# Nanobody swaps against a triple tyrosine motif-containing protein

The target is the triple tyrosine motif-containing protein from *Clostridium perfringens*, possibly one domain of it.

Target sequence: STVASLNVSGNKYVGSTLKMEATANPQTDTLYKLWVCDRSTDTWTVLSDWSSKNSIDYVPKKAGRYTFTVHVKHKNSSNVNEDDYKSMDVNVASPKSTVASLNVSGNKYVGSTLKMEATA

Starting nanobody, the binder, numbered sequentially along the chain: QVQLQESGGGLVQAGDSLRLSCAASGRTISDYAMGWFRQAPGKEREFVAASLPIREYGDSVKGRFTISRNNAKNTVYLQMNSLKPEDTAVYYCVAFLITGIEEVKFGSGNDYWGQGTQVTVSS

Computed backbone of the complex, before any changes:
């Protein structure tokens, strides 16, 4: 089996759901193993072990660069490892916060306590 | 459980090539992420190459070194071309079991290391 495509879709922000999808030749009788690497730690994680499952959701918890990798093999292959693989990098940003309002409350005299409140 | 034995080190001149071998026993390497590290005297261990999940190389060796494997011979290789005096080090083969695991990180304490083979590159 060979990898035909690898795609990662969704909003590339911390906490957003990314969808990893792969296709292979042949599309039937192919097993997939899905991986991701957090490049800040160079730690590889198995998202889905060898199966017919060619897609998975992933929610990143840190901003940074990630490498998504799919391994494929024919279900009848004598290879213990993959026949082929494909990788792609995804940059995940921190969500931005913006000030929606700013309020000051309390007595506005010398010596009094003021309270600042912001919403985003 | 996997036992690793490196060979092929030696003394060479700058510009030469060497091929290191890492023979595995006890387990087949087909279930392992395989890699190479090196340590020069007085320095910390440095990543050289890994073959799984993808083939990767340390910045100082990219384009000069190539990792490969022969599963039938249960052996991993490091082809080292255009050797420099800075490549002088003890080279270690490392294996990390990838079957039934959640994470792979070399140097995490869940890996198996060979005894090392000395490579010395004279100017």
């Amino acid at each position: 089996s060979t990898v035909a495509s690898l795609n990662v879709s969704g909003n590339k922000y911390v906490g957003s759901t990314l969808k990893m999808e792969a296709t292979a030749n042949p599309q039937t009788d192919t097993l997939y193993k899905l991986w991701v690497c957090d490049r800040s730690t160079d730690t590889w994680t198995v998202l889905s072990d060898w199966s017919s499952k060619n897609s998975i959701d992933y929610v990143p918890k840190k901003a940074g660069r990630y490498t998504f990798t799919v391994h494929v093999k024919h279900k009848n292959s004598s290879n213990v490892n993959e026949d082929d693989y494909k990788s792609m990098d995804v940059n995940v940003a921190s969500p931005k916060s913006t000030v929606a309002s700013l309020n000051v409350s309390g007595n506005k005299y010398v010596g009094s306590t003021l309270k600042m409140e912001a919403t985003a | 459980q996997v036992q690793l034995q490196e060979s092929g080190g030696g003394l060479v001149q700058a510009g030469d090539s060497l091929r290191l071998s890492c023979a595995a026993s006890g387990r087949t390497i087909s279930d392992y992420a395989m890699g190479w590290f090196r340590q020069a005297p007085g320095k910390e261990r440095e990543f050289v190459a890994a073959s799984l999940p993808i083939r990767e190389y340390g910045d100082s060796v990219k384009g000069r070194f190539t990792i490969s494997r022969n599963n039938a011979k249960n052996t991993v290789y490091l082809q080292m071309n255009s050797l420099k005096p800075e490549d002088t080090a003890v080279y270690y083969c490392v294996a990390f079991l990838i079957t039934g695991i959640e994470e792979v990180k070399f140097g995490s304490g869940n890996d198996y290391w060979g005894q090392g083979t000395q490579v010395t590159v004279s100017s």

The structures and the binding changes below are a computational model's predictions; none of them was measured.

## L52I

Would the L52I variant be expected to bind the target better or worse than the current lead, which is the starting design?

Far worse, by prediction. Binder Leu52, in CDR2, only grazes target His71, Asn81 and Glu82. With Ile52 the model finds no placement it trusts. The two side chains are equally greasy and similar in size, so the old contacts don't explain so large a drop; the different branching may matter. The starting design stays in the lead.

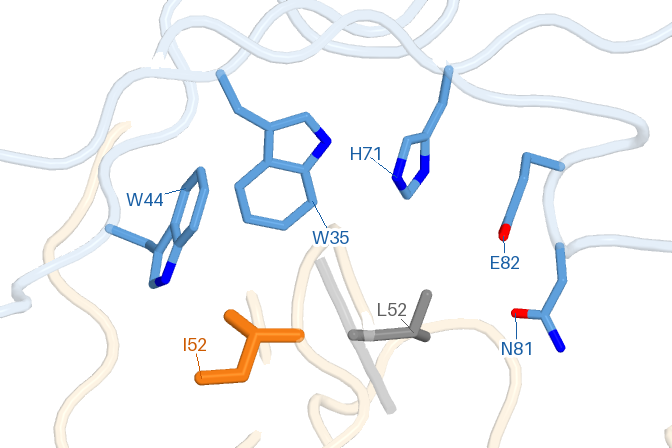
Close-up of L52I near target Trp35, Trp44, His71, Asn81 and Glu82, with the old side chain gray, the new one orange and the target's residues blue. Throughout, dashed lines are the polar contacts of just the one model drawn; the text counts only contacts that most of the models share.

## S30G/T99V/E102K

Which better describes the S30G/T99V/E102K variant: a stronger predicted binder than the current lead, or a weaker one?

A stronger one, and it becomes the current lead. Position 30 is in CDR1; 99 and 102 are in CDR3. Gly30 keeps the backbone hydrogen bond to target Asn81 that Ser30 made, and Lys102 keeps Glu102's backbone-to-backbone bond with target Val46. Residue 99 has no lasting contact before or after. The listed contacts therefore don't explain the gain, and the swaps came together, so none can be credited alone.

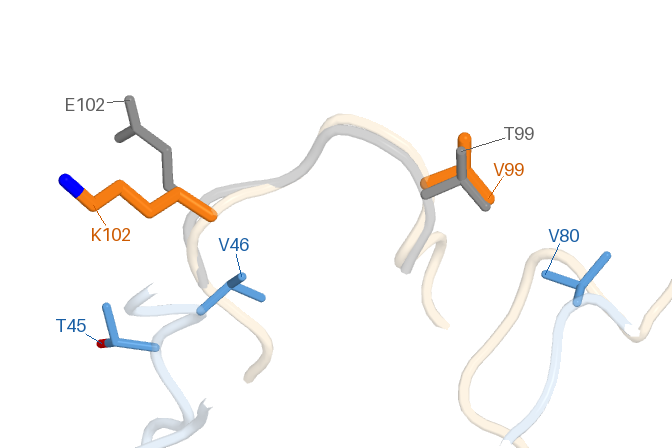
Close-up of E102K and T99V, with target Thr45, Val46 and Val80 drawn.

## G30L/D31F/P53F

Imagine a binder that differs from the current lead only by G30L/D31F/P53F. How would its predicted affinity compare?

Far lower. In the lead, Gly30 bonds to target Asn81 through its backbone, and Asp31, also in CDR1, lightly brushes target Val80. Pro53, in CDR2, rests against target Trp35 and Trp44 while its backbone bonds to target His71. No reliable placement emerges for the variant. Three larger side chains arriving at once may crowd the surface, but this trial can't say which one does the harm. The lead is unchanged.

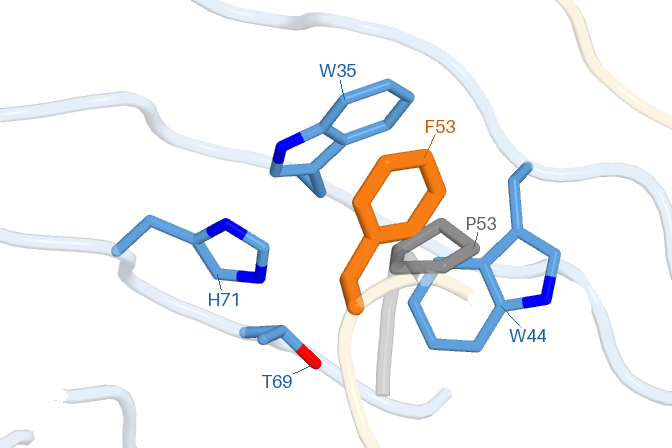
Close-up of P53F, with target Trp35, Trp44, Thr69 and His71 drawn.

## P53F/I101F

Where does the P53F/I101F variant land relative to the current lead in predicted binding?

Far below it. Pro53 is the CDR2 residue lying against target Trp35 and Trp44; Ile101, in CDR3, makes only slight contact with target Val46. With both turned to Phe, the modelled complex can't be relied on. Added bulk is a plausible cause, though the pair leaves open whether one swap or both are to blame. The lead holds.

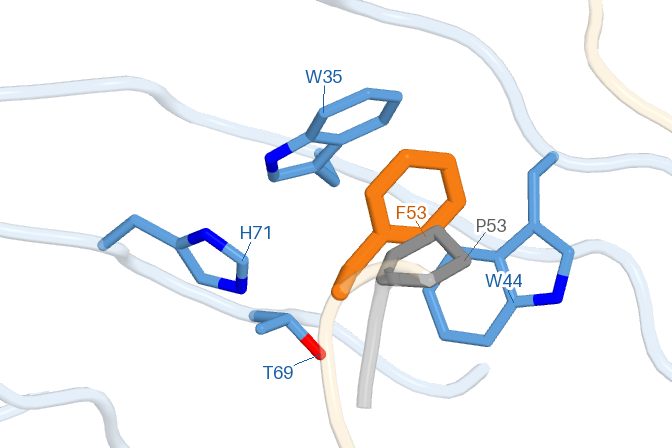
Close-up of P53F in the P53F/I101F variant, with target Trp35, Trp44, Thr69 and His71 drawn.

## I54F

Does I54F leave predicted binding unchanged?

No, it goes down, and by a lot. Ile54, in CDR2, nestles against target Trp44, Thr69 and Tyr85. Phe54 is also hydrophobic, yet the model can't place the variant with confidence. Since this swap stands alone, the loss belongs to it, and the likeliest reason is that a bulkier aromatic ring doesn't fit where Ile does. The lead keeps Ile54.

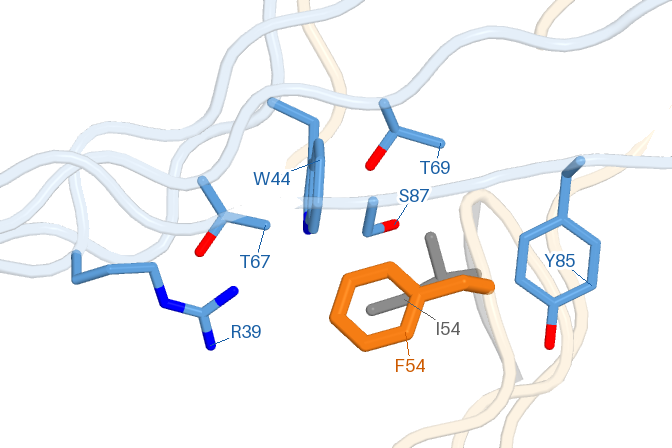
Close-up of I54F, with target Arg39, Trp44, Thr67, Thr69, Tyr85 and Ser87 drawn.

## D31I/P53N/E103H

Does D31I/P53N/E103H leave the target bound more firmly, by prediction, than the current lead does?

No, far less firmly. Asp31 touches target Val80 lightly, Pro53 sits on target Trp35 and Trp44, and Glu103, in CDR3, lies along target Thr43. The variant yields no dependable pose. Polar Asn53 may suit the tryptophans less well than Pro53, but the other two swaps could equally be responsible. The lead stays put.

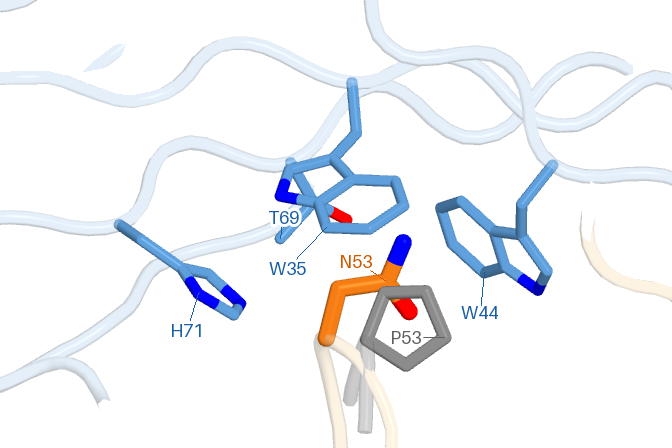
Close-up of P53N, with target Trp35, Trp44, Thr69 and His71 drawn.

## F96I

Would the F96I variant be predicted to bind the target better or worse than the current lead?

Neither; about the same. Residue 96 belongs to CDR3 but has no lasting contact with the target, either as Phe or as Ile. A swap between hydrophobic side chains away from the interface would be expected to matter little. The lead is kept as it was, with Phe96.

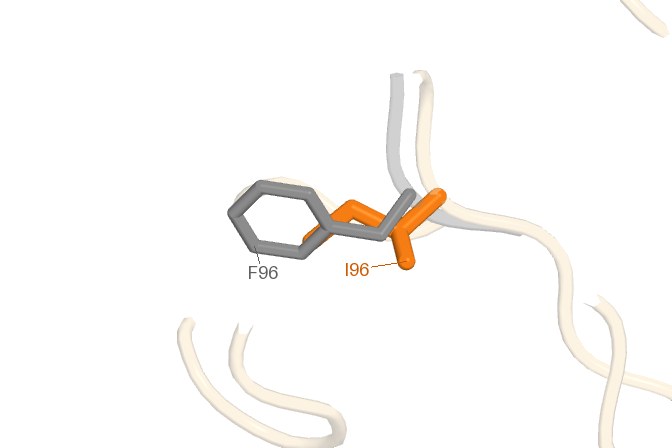
Close-up of F96I, where no target residue is close enough to be drawn.

## G30R/P53M

Which better describes the G30R/P53M variant: a stronger predicted binder than the current lead, or a weaker one?

A much weaker one. The lead has Gly30's backbone bond to target Asn81 and Pro53's contact with target Trp35 and Trp44. With Arg30 and Met53, the model commits to no believable arrangement. Both new side chains are longer and more flexible, which may unsettle the fit, but the two effects can't be separated here. The lead doesn't change.

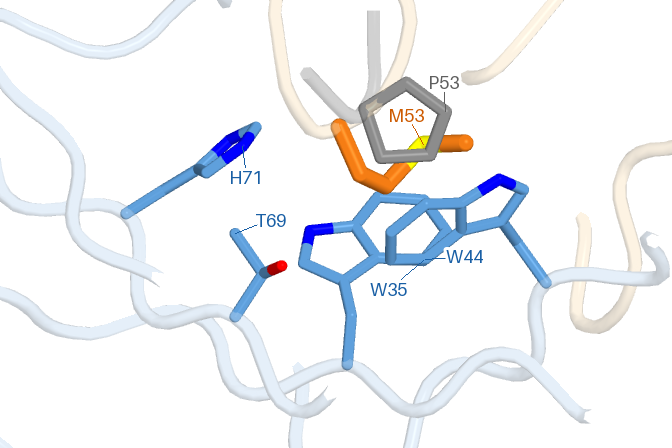
Close-up of P53M, with target Trp35, Trp44, Thr69 and His71 drawn.

## I101T

Imagine a binder that differs from the current lead only by I101T. How would its predicted affinity compare?

Higher, so Thr101 is carried forward in a new lead. Its own contact hardly alters: like Ile101, it just grazes target Val46. What changes is nearby in CDR3, where binder Val99 now settles against target Val80. That added hydrophobic contact may account for the gain, though why a swap at 101 brings it about isn't clear from the contacts.

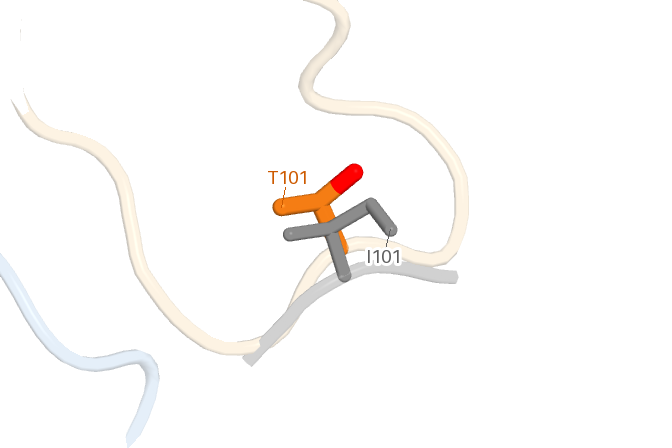
Close-up of I101T, where no target residue is close enough to be drawn.

## P53A

Where does the P53A variant land relative to the current lead in predicted binding?

Below it. Ala53 still lies against target Trp35 and Trp44, adds Thr69, and keeps the backbone bond to target His71. Binder Leu52 also gains contact with both tryptophans. Against that, Arg55 loses its backbone bond to target Tyr85, Val99 leaves target Val80, and Val104 leaves target Trp35. The smaller Ala53 seems to let the loops shift, at a net cost. Pro53 stays in the lead.

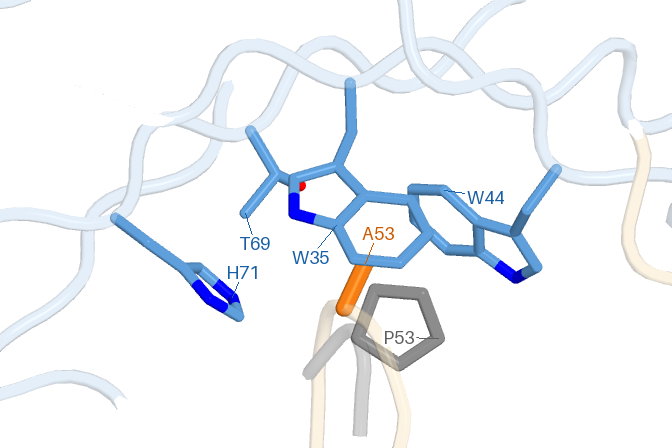
Close-up of P53A, with target Trp35, Trp44, Thr69 and His71 drawn.

## P53Y/I54F

Does P53Y/I54F leave predicted binding unchanged?

No, it falls steeply. These CDR2 neighbors cover target Trp35, Trp44, Thr69 and Tyr85 between them. Replacing both with aromatic residues leaves the model without a credible pose. I54F had the same result on its own, so it could be enough to explain this one; what Tyr53 contributes remains unknown. The lead is untouched.

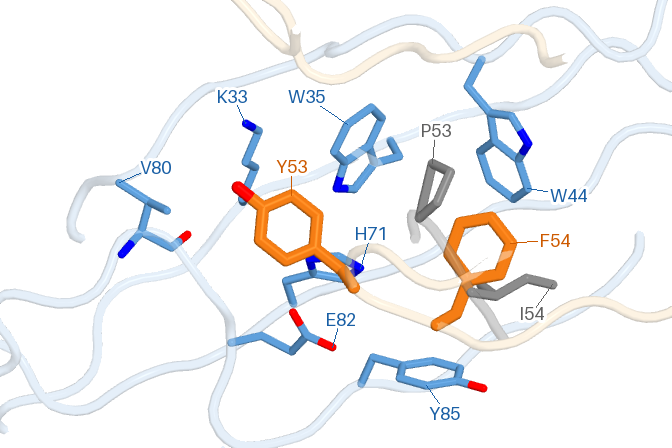
Close-up of P53Y and I54F, laid onto the earlier design's pose, with target Lys33, Trp35, Trp44, His71, Val80, Glu82 and Tyr85 drawn.

## G30I

Does G30I leave the target bound more firmly, by prediction, than the current lead does?

No, just about as firmly. Ile30 rests on target Val80, a natural partner for a hydrophobic side chain. In exchange, the backbone bond from residue 30 to target Asn81 disappears, as do binder Asn71's hydrogen bond to Asn81 and Val99's contact with Val80. Gains and losses appear to cancel. The lead retains Gly30.

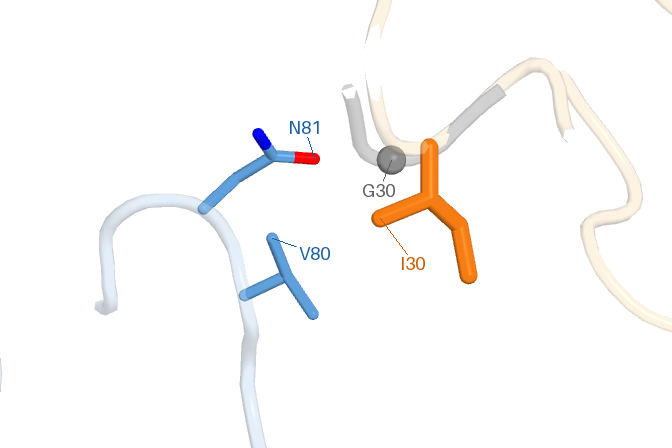
Close-up of G30I, with target Val80 and Asn81 drawn.

## E103P/V104R/D111K

Would the E103P/V104R/D111K variant be predicted to bind the target better or worse than the current lead?

Far worse. All three positions are in CDR3. Pro103 has a looser hold on target Thr43 than Glu103 had. Arg104 keeps the backbone-to-backbone bond with target Trp44 but gives up Val104's contact with target Trp35. Lys102 and Lys105 also lose their hydrogen bonds to the target, while residue 111 has no lasting contact either way. A charged Arg104 in a hydrophobic spot is a likely contributor, but the swaps aren't separated. The lead remains.

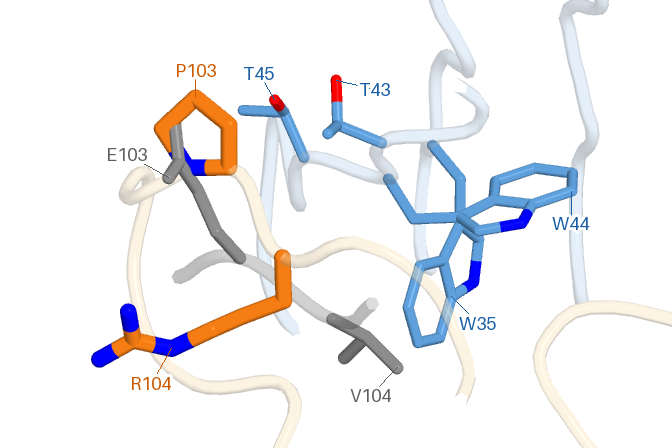
Close-up of V104R and E103P, with target Trp35, Thr43, Trp44 and Thr45 drawn.

## P53D

Which better describes the P53D variant: a stronger predicted binder than the current lead, or a weaker one?

A far weaker one. Pro53 offers target Trp35 and Trp44 a compact, nonpolar surface; Asp53 offers a negative charge, and the model no longer gives a pose worth trusting. This swap is tested alone, so the loss is its own. A charge placed against those aromatic rings is the probable reason. Pro53 stays.

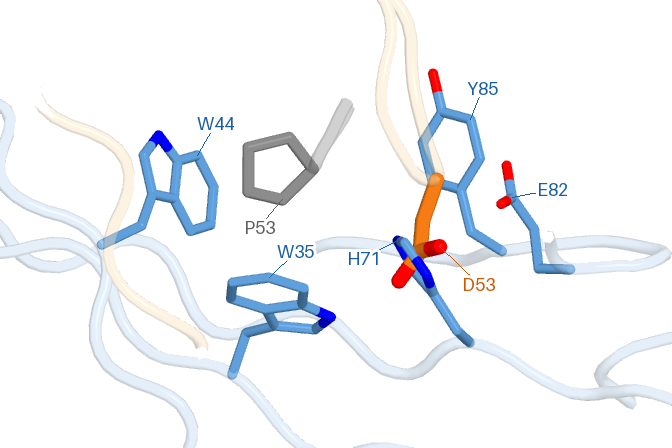
Close-up of P53D, laid onto the earlier design's pose, with target Trp35, Trp44, His71, Glu82 and Tyr85 drawn.

## V104L

Imagine a binder that differs from the current lead only by V104L. How would its predicted affinity compare?

Higher, and Leu104 joins the new lead. Val104 lies against target Trp35; Leu104 reaches both Trp35 and Trp44 and keeps the backbone-to-backbone bond with Trp44. Lys102 also comes to rest on target Val46, while binder Asn71 loses its bond to target Asn81. The slightly larger hydrophobic side chain probably covers the tryptophans better.

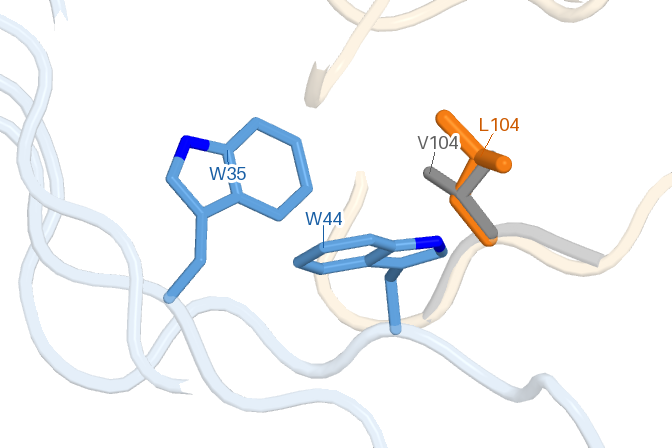
Close-up of V104L, with target Trp35 and Trp44 drawn.

## L52I/P53E/E103D

Where does the L52I/P53E/E103D variant land relative to the current lead in predicted binding?

Far below it. The lead has Leu52 near target His71, Asn81 and Glu82, Pro53 on the tryptophans and Glu103 on target Thr43. The variant has no pose to rely on. L52I did equally badly alone in an earlier lead, and Glu53 brings a negative charge to the place where Asp53 fared poorly, so either could be at fault. The effect of E103D can't be read. The lead stands.

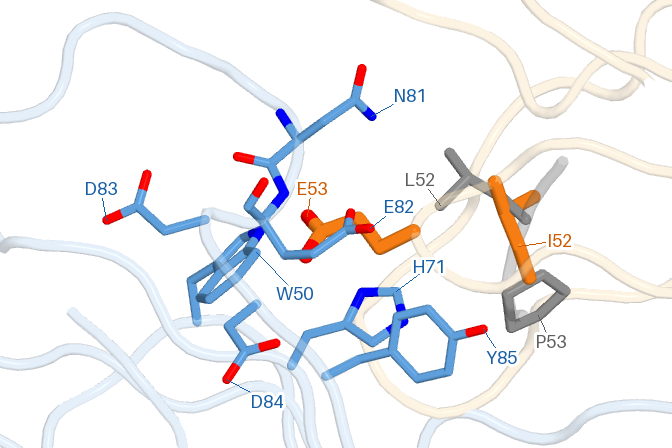
Close-up of P53E and L52I, laid onto the earlier design's pose, with target Trp50, His71, Asn81, Glu82, Asp83, Asp84 and Tyr85 drawn.

## P53A, now beside Leu104

Does P53A leave predicted binding unchanged in the current lead, which now carries Leu104?

No, it goes down, this time by a large margin. Ala53 again touches target Trp35, Trp44 and Thr69 and keeps its backbone bond to His71, and Arg55 gains a salt bridge with target Glu82. But Lys102 loses its side chain's hydrogen bond to the backbone of target Val46 along with its contact there, and Lys105 comes away from target Thr43. As before, trimming Pro53 seems to disturb CDR3 more than it helps CDR2. The lead keeps Pro53.

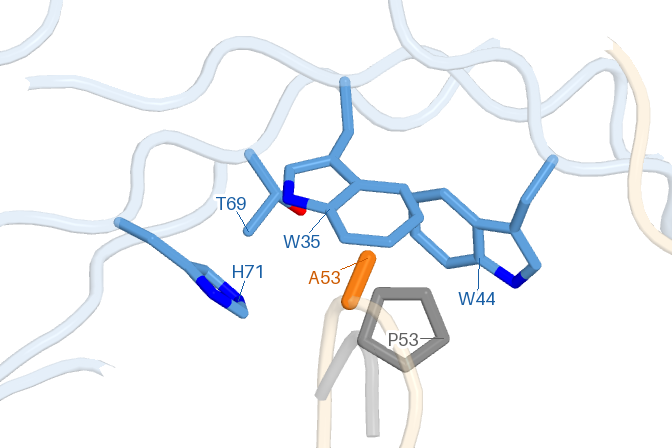
Close-up of P53A in the Leu104 design, with target Trp35, Trp44, Thr69 and His71 drawn.

## G30I/T101I

Does G30I/T101I leave the target bound more firmly, by prediction, than the current lead does?

Yes, more firmly, and the variant takes over as the current lead. Ile30 lightly touches target Asn79, Val80 and Asn81 in place of Gly30's backbone bond to Asn81. Ile101, a return to the starting residue, grazes target Val46 just as Thr101 did. These slight contacts don't explain the gain. G30I alone was neutral in an earlier lead, so the benefit may depend on the pairing or on Leu104.

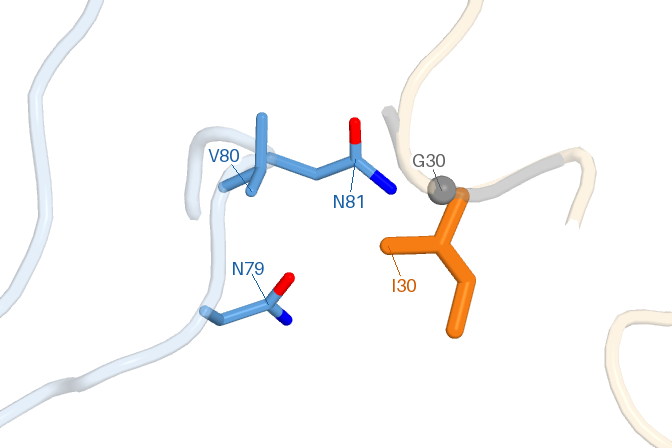
Close-up of G30I in the G30I/T101I variant, with target Asn79, Val80 and Asn81 drawn.

## The overall best design

The last variant is the best of all, and its predicted binding is far stronger than the starting design's. It differs from the start by S30I/T99V/E102K/V104L, and its modelled interface is confident.

Final sequence: QVQLQESGGGLVQAGDSLRLSCAASGRTIIDYAMGWFRQAPGKEREFVAASLPIREYGDSVKGRFTISRNNAKNTVYLQMNSLKPEDTAVYYCVAFLIVGIKELKFGSGNDYWGQGTQVTVSS

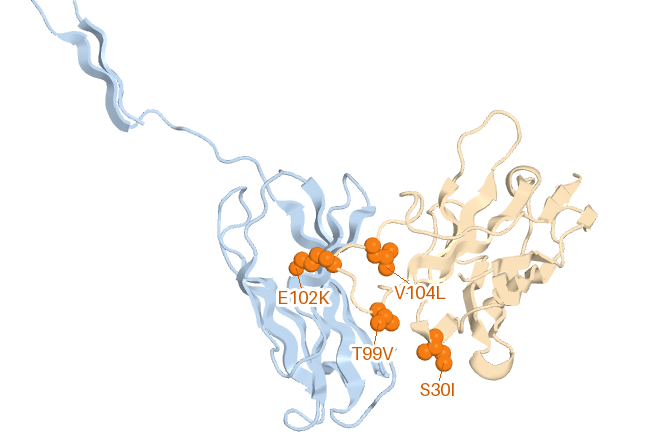
The whole final complex, with the target pale blue, the binder pale orange and the side chains that differ from the start shown as orange spheres.

## What this target wants from a binder

The predictions favor a compact, hydrophobic surface against target Trp35 and Trp44. Position 53 is best left as Pro: Ala and Asp each weaken predicted binding alone, and Phe, Asn, Met, Tyr and Glu appear only in combinations that fail. Position 54 favors Ile, which fits among Trp44, Thr69 and Tyr85, over the bulkier Phe. Position 104 favors Leu over Val; Arg there belongs to a failing combination, so its own cost is likely but unproven.

CDR3 also holds the target's strand through backbone bonds from residues 102 and 104 to Val46 and Trp44. In the final model, Lys102 and Lys105 add side-chain hydrogen bonds to the target's backbone, so long polar side chains look useful there. Glu56 forms a salt bridge with target Arg39, and Arg55 makes a backbone bond to Tyr85; neither was varied, so keeping them is the cautious choice.

Some positions teach less. Leu52 is worth keeping, though its contacts don't show why. Position 30 tolerates Ser, Gly or Ile, and 101 accepts Ile or Thr, with the better choice apparently depending on the rest of the design. Glu103 touches Thr43, but its replacements were never tested alone. Phe96 lies away from the target, and changing it to Ile makes little predicted difference.

Above all, the predictions advise against putting charge or extra bulk into the CDR2 contact at 53 and 54, and against judging a swap only by the contacts it gains: Ala53 gains some and still loses overall.